The target is the bacterial 50S ribosomal protein L7/L12.

Target sequence: MERDKLHLLKKVIESAENSIISAKEIIADMEGKPVKESRAIKEKAQNLSELEKDRVIEGVFDGESMIGPDNNVYPVHPNYASKSKLIPGDILKLTIDNEGSFIFKQIEPAPRKQITGELVEDNGDFRVIAEGKAYKVLLASITYYKASAGDTVVITVPEEDTENEWAAVENIIKKS

Starting binder: NNNMSPMDQIIMRFLQAFASVVRRIIRMIEDLRRRSRSLRDREGFQELRVIFKRLLALIQRFMDILRREAQQ

Predicted starting complex, target first:
Amino acid sequence: MERDKLHLLKKVIESAENSIISAKEIIADMEGKPVKESRAIKEKAQNLSELEKDRVIEGVFDGESMIGPDNNVYPVHPNYASKSKLIPGDILKLTIDNEGSFIFKQIEPAPRKQITGELVEDNGDFRVIAEGKAYKVLLASITYYKASAGDTVVITVPEEDTENEWAAVENIIKKS
Amino acid sequence: NNNMSPMDQIIMRFLQAFASVVRRIIRMIEDLRRRSRSLRDREGFQELRVIFKRLLALIQRFMDILRREAQQ
Repeated sequence: MERDKLHLLKKVIESAENSIISAKEIIADMEGKPVKESRAIKEKAQNLSELEKDRVIEGVFDGESMIGPDNNVYPVHPNYASKSKLIPGDILKLTIDNEGSFIFKQIEPAPRKQITGELVEDNGDFRVIAEGKAYKVLLASITYYKASAGDTVVITVPEEDTENEWAAVENIIKKS
Repeated sequence: NNNMSPMDQIIMRFLQAFASVVRRIIRMIEDLRRRSRSLRDREGFQELRVIFKRLLALIQRFMDILRREAQQ
């Protein structure tokens, strides 16, 4: 019992260390400095997935995060959400590995439809105006497709209207 | 009234203090993101936010485990 708690505390501390290393790399990139891979994580990143396999949490994607049991909020990395075309209502499975990393898998997609709209920018945030609604879209999708305000965007949205305004970017159709 | 062991109380106090620091970092990142005009910088701040929100979620989960044991 006490060893299990000490092990969990160690995992939190290690996750904090990894978070700081990753943050320093992001800050260096933002400052225009050469990006170098950190080798410290590589040396200690041995896979110790031996005992925490039952730490599986299921939840509902809300457009940025998974909402799990007890309403705990688990952030989903924008690149994964963008590439996986996640929309609100998708059921996700979260596995927390020995390093404290969040590994998501979509296990049940919400019913969905594709609609077309126009990309607009509002104070640095992007939205797609489609069928009378303004849908939020992930910045990661805009940068991936190199989209600009005014472009036509195919988005994937929940089939039933919801108050949740998030959409997944499916395609960009450049104006001619 | 605490039903926690003395060790669990020490861990809980550490986790609470740690969560407070992490929330402060997240708030700073969000403020910087809102003030940024560069698309690249906004993307960088969003990635920073995800990193620390993930850490916060892990801390909160451990605190929930300790609270549940104290209710027994």

All structures and effects described here come from computation, and none was measured in an experiment.

Q: The binder's second helix rests I51 on target S19 and S22, and A57 on target Y74 and F102. What happens with I51L and A57E?

A: Predicted affinity decreases, and the starting design remains the incumbent. The mutant cannot be placed reliably. A charge beside aromatic rings may be costly, though leucine's different shape could also matter.

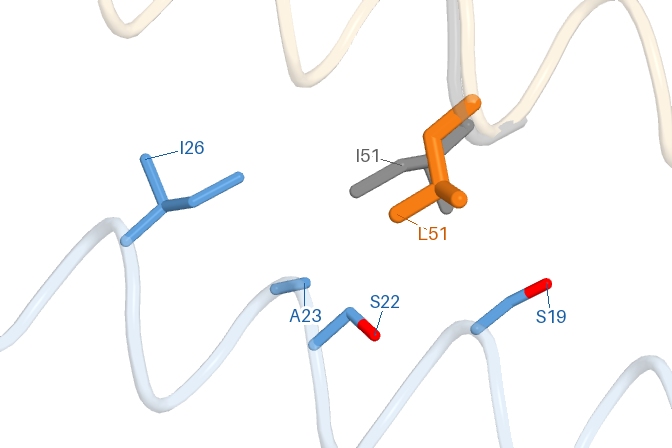
I51L overlaid on the earlier design's pose near target S19 and S22, with the old side chain gray, the new one orange and target residues blue. Only one of the repeated predictions is pictured each time, with dashes for its possible hydrogen bonds; the text counts only contacts that most of the models share.

Q: M7, in the binder's first helix, grazes target E2, while R40, in the second, forms a salt bridge and a backbone hydrogen bond with target D29. How do M7F and R40H fare?

A: Computed binding is about the same, so neither is kept. F7 packs against E2, and H40 only brushes target D29 and M30. The salt bridge seems dispensable, unless the new packing offsets its loss.

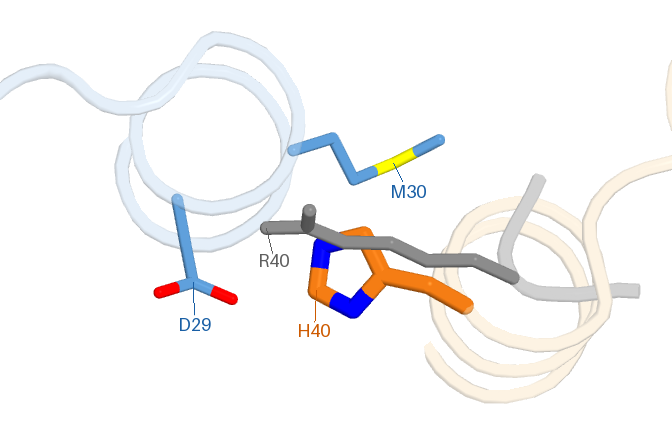
R40H beside target D29 and M30.

Q: Binder R54 and R61 lie against the target's strands, at F102 and I57 respectively. What do R54Q and R61M do?

A: They bring a large predicted gain, and this mutant becomes the incumbent. Q54 keeps the F102 contact and reaches target P75, hydrogen bonding to its backbone, while M61 packs on target I96. Neutral side chains probably suit this hydrophobic surface better than arginines, though the two contributions cannot be separated.

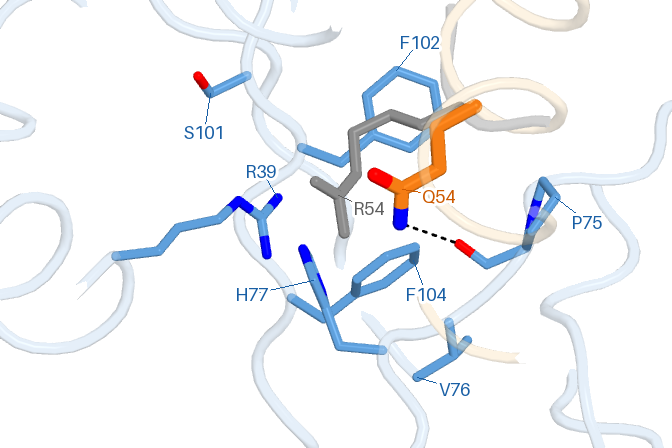
R54Q among target P75, V76, H77 and F102.

Q: Binder R33 pairs with target D125, and D41 touches target M30. Binder L55 covers target S15 and A16, and L58 meets target K11, V12 and I96. What follows from R33M, D41E, L55Q and L58H?

A: Computed binding goes down sharply, and no dependable pose emerges. Making two packing leucines polar is a plausible cause, but neither mutation is tested alone.

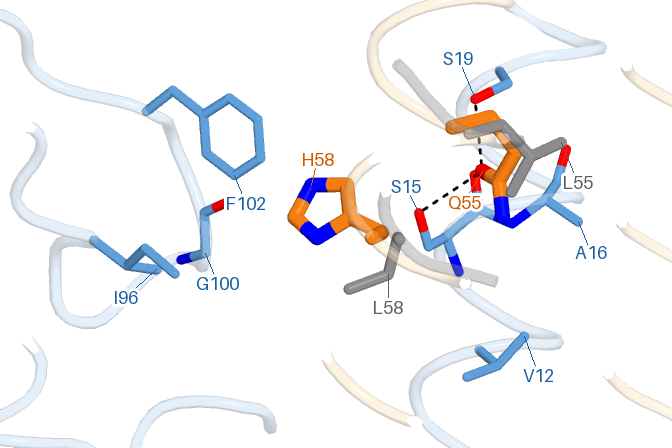
L58H and L55Q near target V12, S15, A16 and I96.

Q: Binder M7 has no stable contact, L39 leans on target F126, M61 on target I96, and F62 on target K5, L8 and L9. What is the effect of M7Q, L39G, M61Y and F62L?

A: The mutant is far inferior by the score, and its placement is uncertain. Glycine removes a packing side chain and tends to loosen helices, while tyrosine may fit poorly at 61.

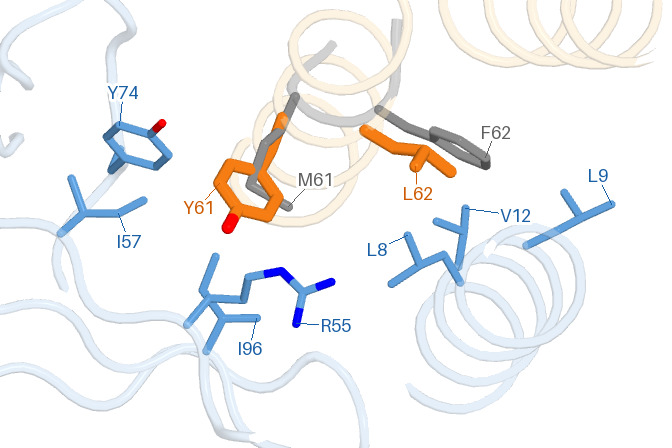
M61Y and F62L near target L8, L9, Y74 and I96.

Q: Binder L39 touches target F126, R40 bonds to the backbone of target D29, V50 sits on target P78, and E69 pairs with target K5. How does the combination of L39R, R40H, V50T and E69D perform?

A: The predicted effect is strongly negative. All those contacts survive, and R39 adds target L139 and a hydrogen bond to the backbone of target A147. Charge on a hydrophobic patch may be the trouble, or D69 lying near the like-charged target E2.

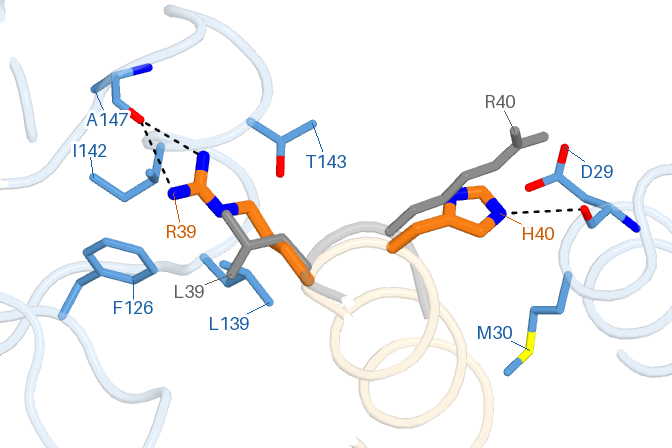
L39R and R40H with target D29, F126, L139 and A147.

Q: Binder L48 nestles against A23, I26 and I27 of a target helix, and K53 lies on target P75. What comes of L48I and K53R?

A: Predicted affinity increases, and both join the incumbent. The two residues keep their partners, and binder I11 now touches target M1. A subtly better fit is possible, but the contacts offer no clear explanation.

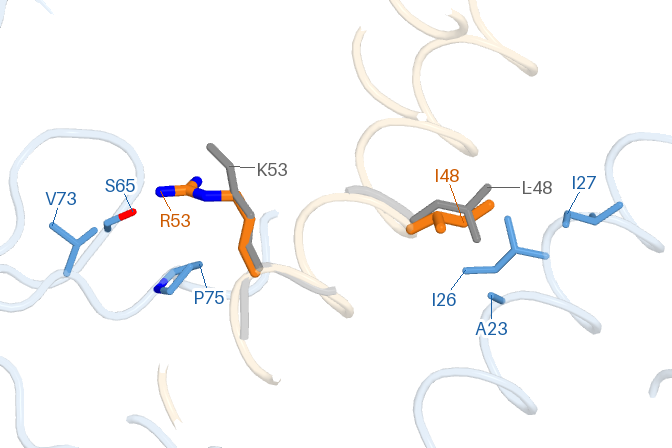
L48I and K53R with target A23, I26, I27 and P75.

Q: Binder D41 contacts target M30, while E69 forms a salt bridge with target K5 close to target E2. Do D41N and E69D matter?

A: The score is essentially unchanged, and the incumbent stays. N41 still meets M30, but the shorter D69 scarcely reaches K5. Losing an attraction may be balanced by escaping repulsion from E2.

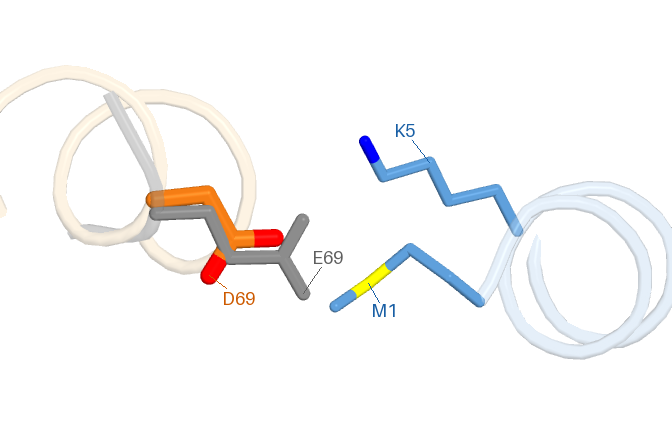
E69D near target M1 and K5.

Q: Binder I11 touches target M1, and V50 touches target P78. What about I11M and V50T?

A: Computed binding holds level, and neither is adopted. M11 has no lasting contact, which suggests that M1 contributes little. T50 stays on P78, as might be expected of a side chain shaped like valine.

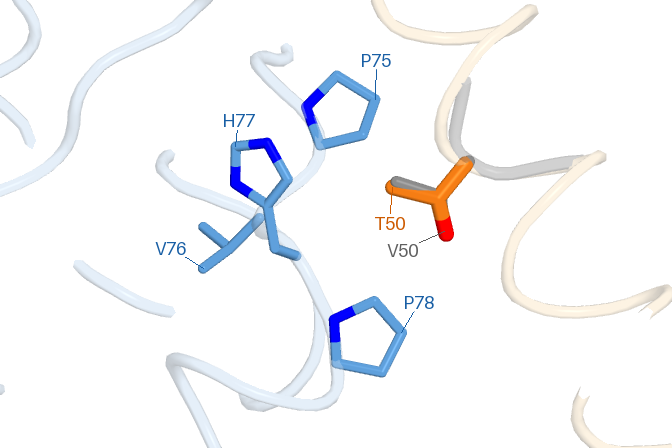
V50T beside target P75, H77 and P78.

Q: Binder G44 only skims target I26 and M30, while L58 packs against target K11, V12 and I96. How do G44D and L58F compare with the incumbent?

A: The result is a predicted loss. D44 now presses on I26 and M30, and F58 adds target L8, S15, G100 and F102. More contact need not mean a better fit: the ring may crowd its site, or the aspartate may be poorly solvated between hydrophobic residues.

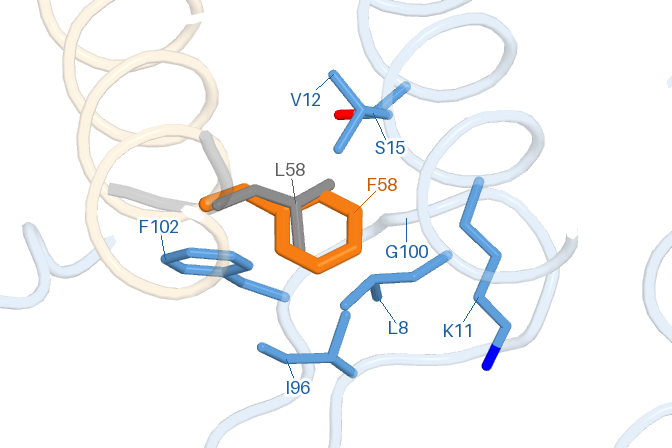
L58F among target L8, V12, I96 and F102.

Q: Binder D41 lies on target M30, and E43 packs on target L139 and T143, hydrogen bonding to the latter. What do D41I and E43W bring?

A: Predicted affinity decreases. I41 keeps M30, while W43 packs on L139 and target A140 without the T143 bond. Binder R42 also loses its salt bridge to target D125. Added hydrophobic bulk apparently fails to repay those polar interactions.

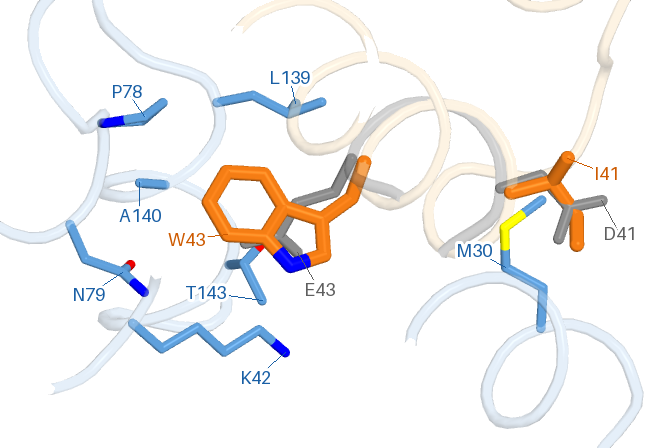
E43W and D41I with target M30, L139, A140 and T143.

Q: Binder F62 spans target K5, L8 and L9, and D64 hydrogen bonds to target N72. What happens with F62I and D64Y?

A: This mutant is inferior by the score. I62 retains only L8, Y64 finds no steady partner, and binder L58 slips off target V12. The lost hydrogen bond or the altered packing could be responsible.

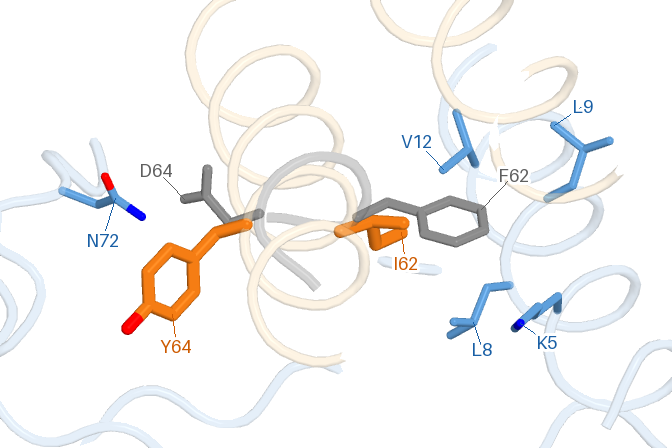
F62I and D64Y near target K5, L8, L9 and N72.

Q: Binder R53 rests on target P75, L55 on target S15 and A16, A57 on target F102, and M61 on target I96. Where do R53L, L55E, A57K and M61F lead?

A: Computed binding goes down steeply. L53 keeps P75, and F61 trades I96 for target R55. E55 hydrogen bonds to target S15, S19 and the A16 backbone, and K57 to the backbone of target V73. These bonds may not cover the cost of taking charged groups out of water.

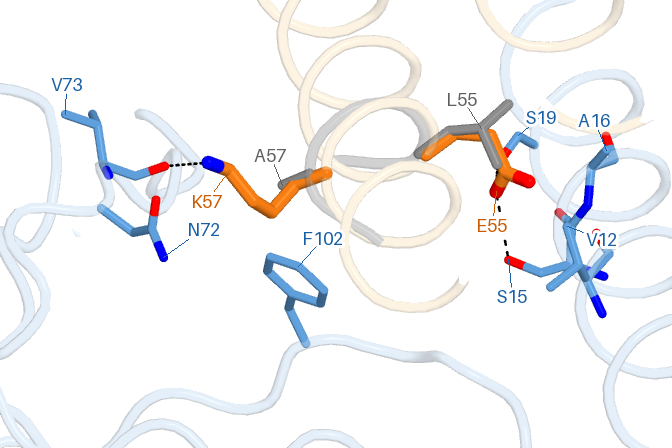
L55E and A57K with target S15, A16, S19, V73 and F102.

Q: Binder V50 contacts target P78, I51 target S19, and F62 target K5, L8 and L9, while E69 pairs with K5. How do V50T, I51T, F62V and E69D fare together?

A: The predicted effect is positive, and all four enter the incumbent. T50 spreads onto target P75 and H77, T51 stays on S19, V62 sits on L8 and V12, and D69 hardly touches K5. Binder E47 gains a hydrogen bond to H77. Smaller side chains may let the helix settle better. V50T and E69D each appeared in a neutral mutant, which points tentatively to 51 or 62.

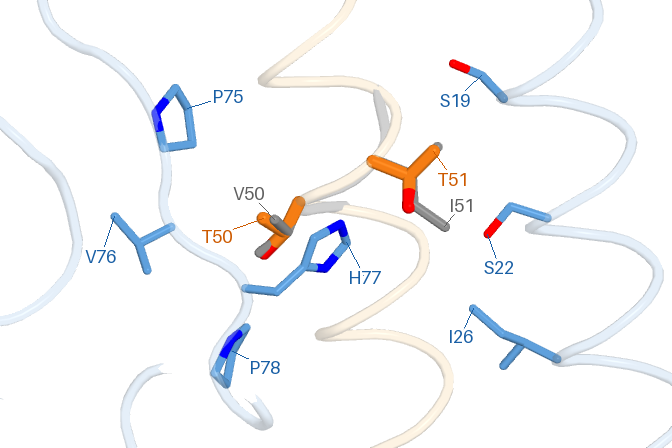
V50T and I51T near target S19, P75, H77 and P78.

Q: F18, in the binder's first helix, covers target V12 and A16, while binder E47 hydrogen bonds to target H77 and N79 and packs on P78. What is the effect of F18Q and E47L?

A: There is a predicted loss, and the incumbent stands. Q18 makes no stable contact, and L47 keeps only P78. Giving up either the hydrophobic cover or the hydrogen bonds could account for it.

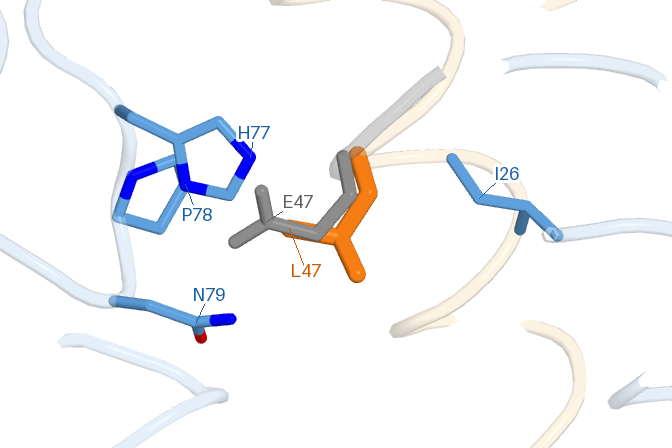
E47L beside target H77, P78 and N79.

The best design carries L48I, V50T, I51T, K53R, R54Q, R61M, F62V and E69D. It is far superior to the start by the score, and its interface is modelled with confidence.

Final binder: NNNMSPMDQIIMRFLQAFASVVRRIIRMIEDLRRRSRSLRDREGFQEIRTTFRQLLALIQMVMDILRRDAQQ

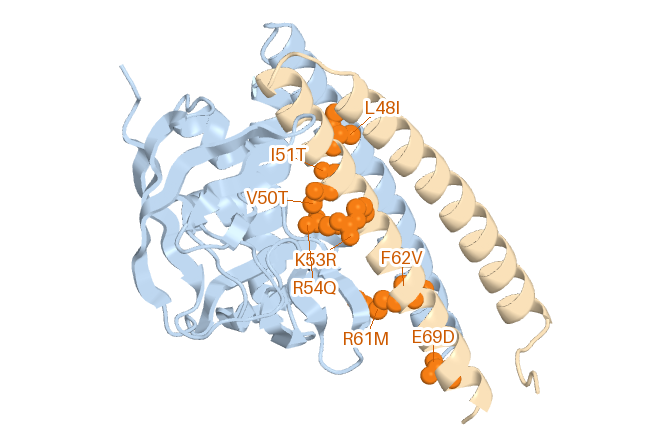
The final complex, with the target pale blue, the binder pale orange and side chains that differ from the start as orange spheres.

The predictions favor an interface carried mainly by the binder's second helix, although mutations came in groups and each preference is an inference. Along the target helix from L8 to I27, they favor aliphatic side chains at binder 48, 55 and 58, supported by F18 from the first helix, with small threonine and valine accepted at 51 and 62. Against the target's strands, they favor neutral, flexible Q54 and M61, the pair behind the largest predicted gain. They also favor keeping leucine at 39 on target F126, and hydrogen-bonding glutamates at 43 and 47 for target T143, H77 and N79.

The salt bridges from binder 40 and 69 appear less important. The changes to avoid are those that accompanied predicted losses: charge at binder 39, 44, 55 or 57, and aromatic rings at 43, 58, 61 or 64, even where they add contacts.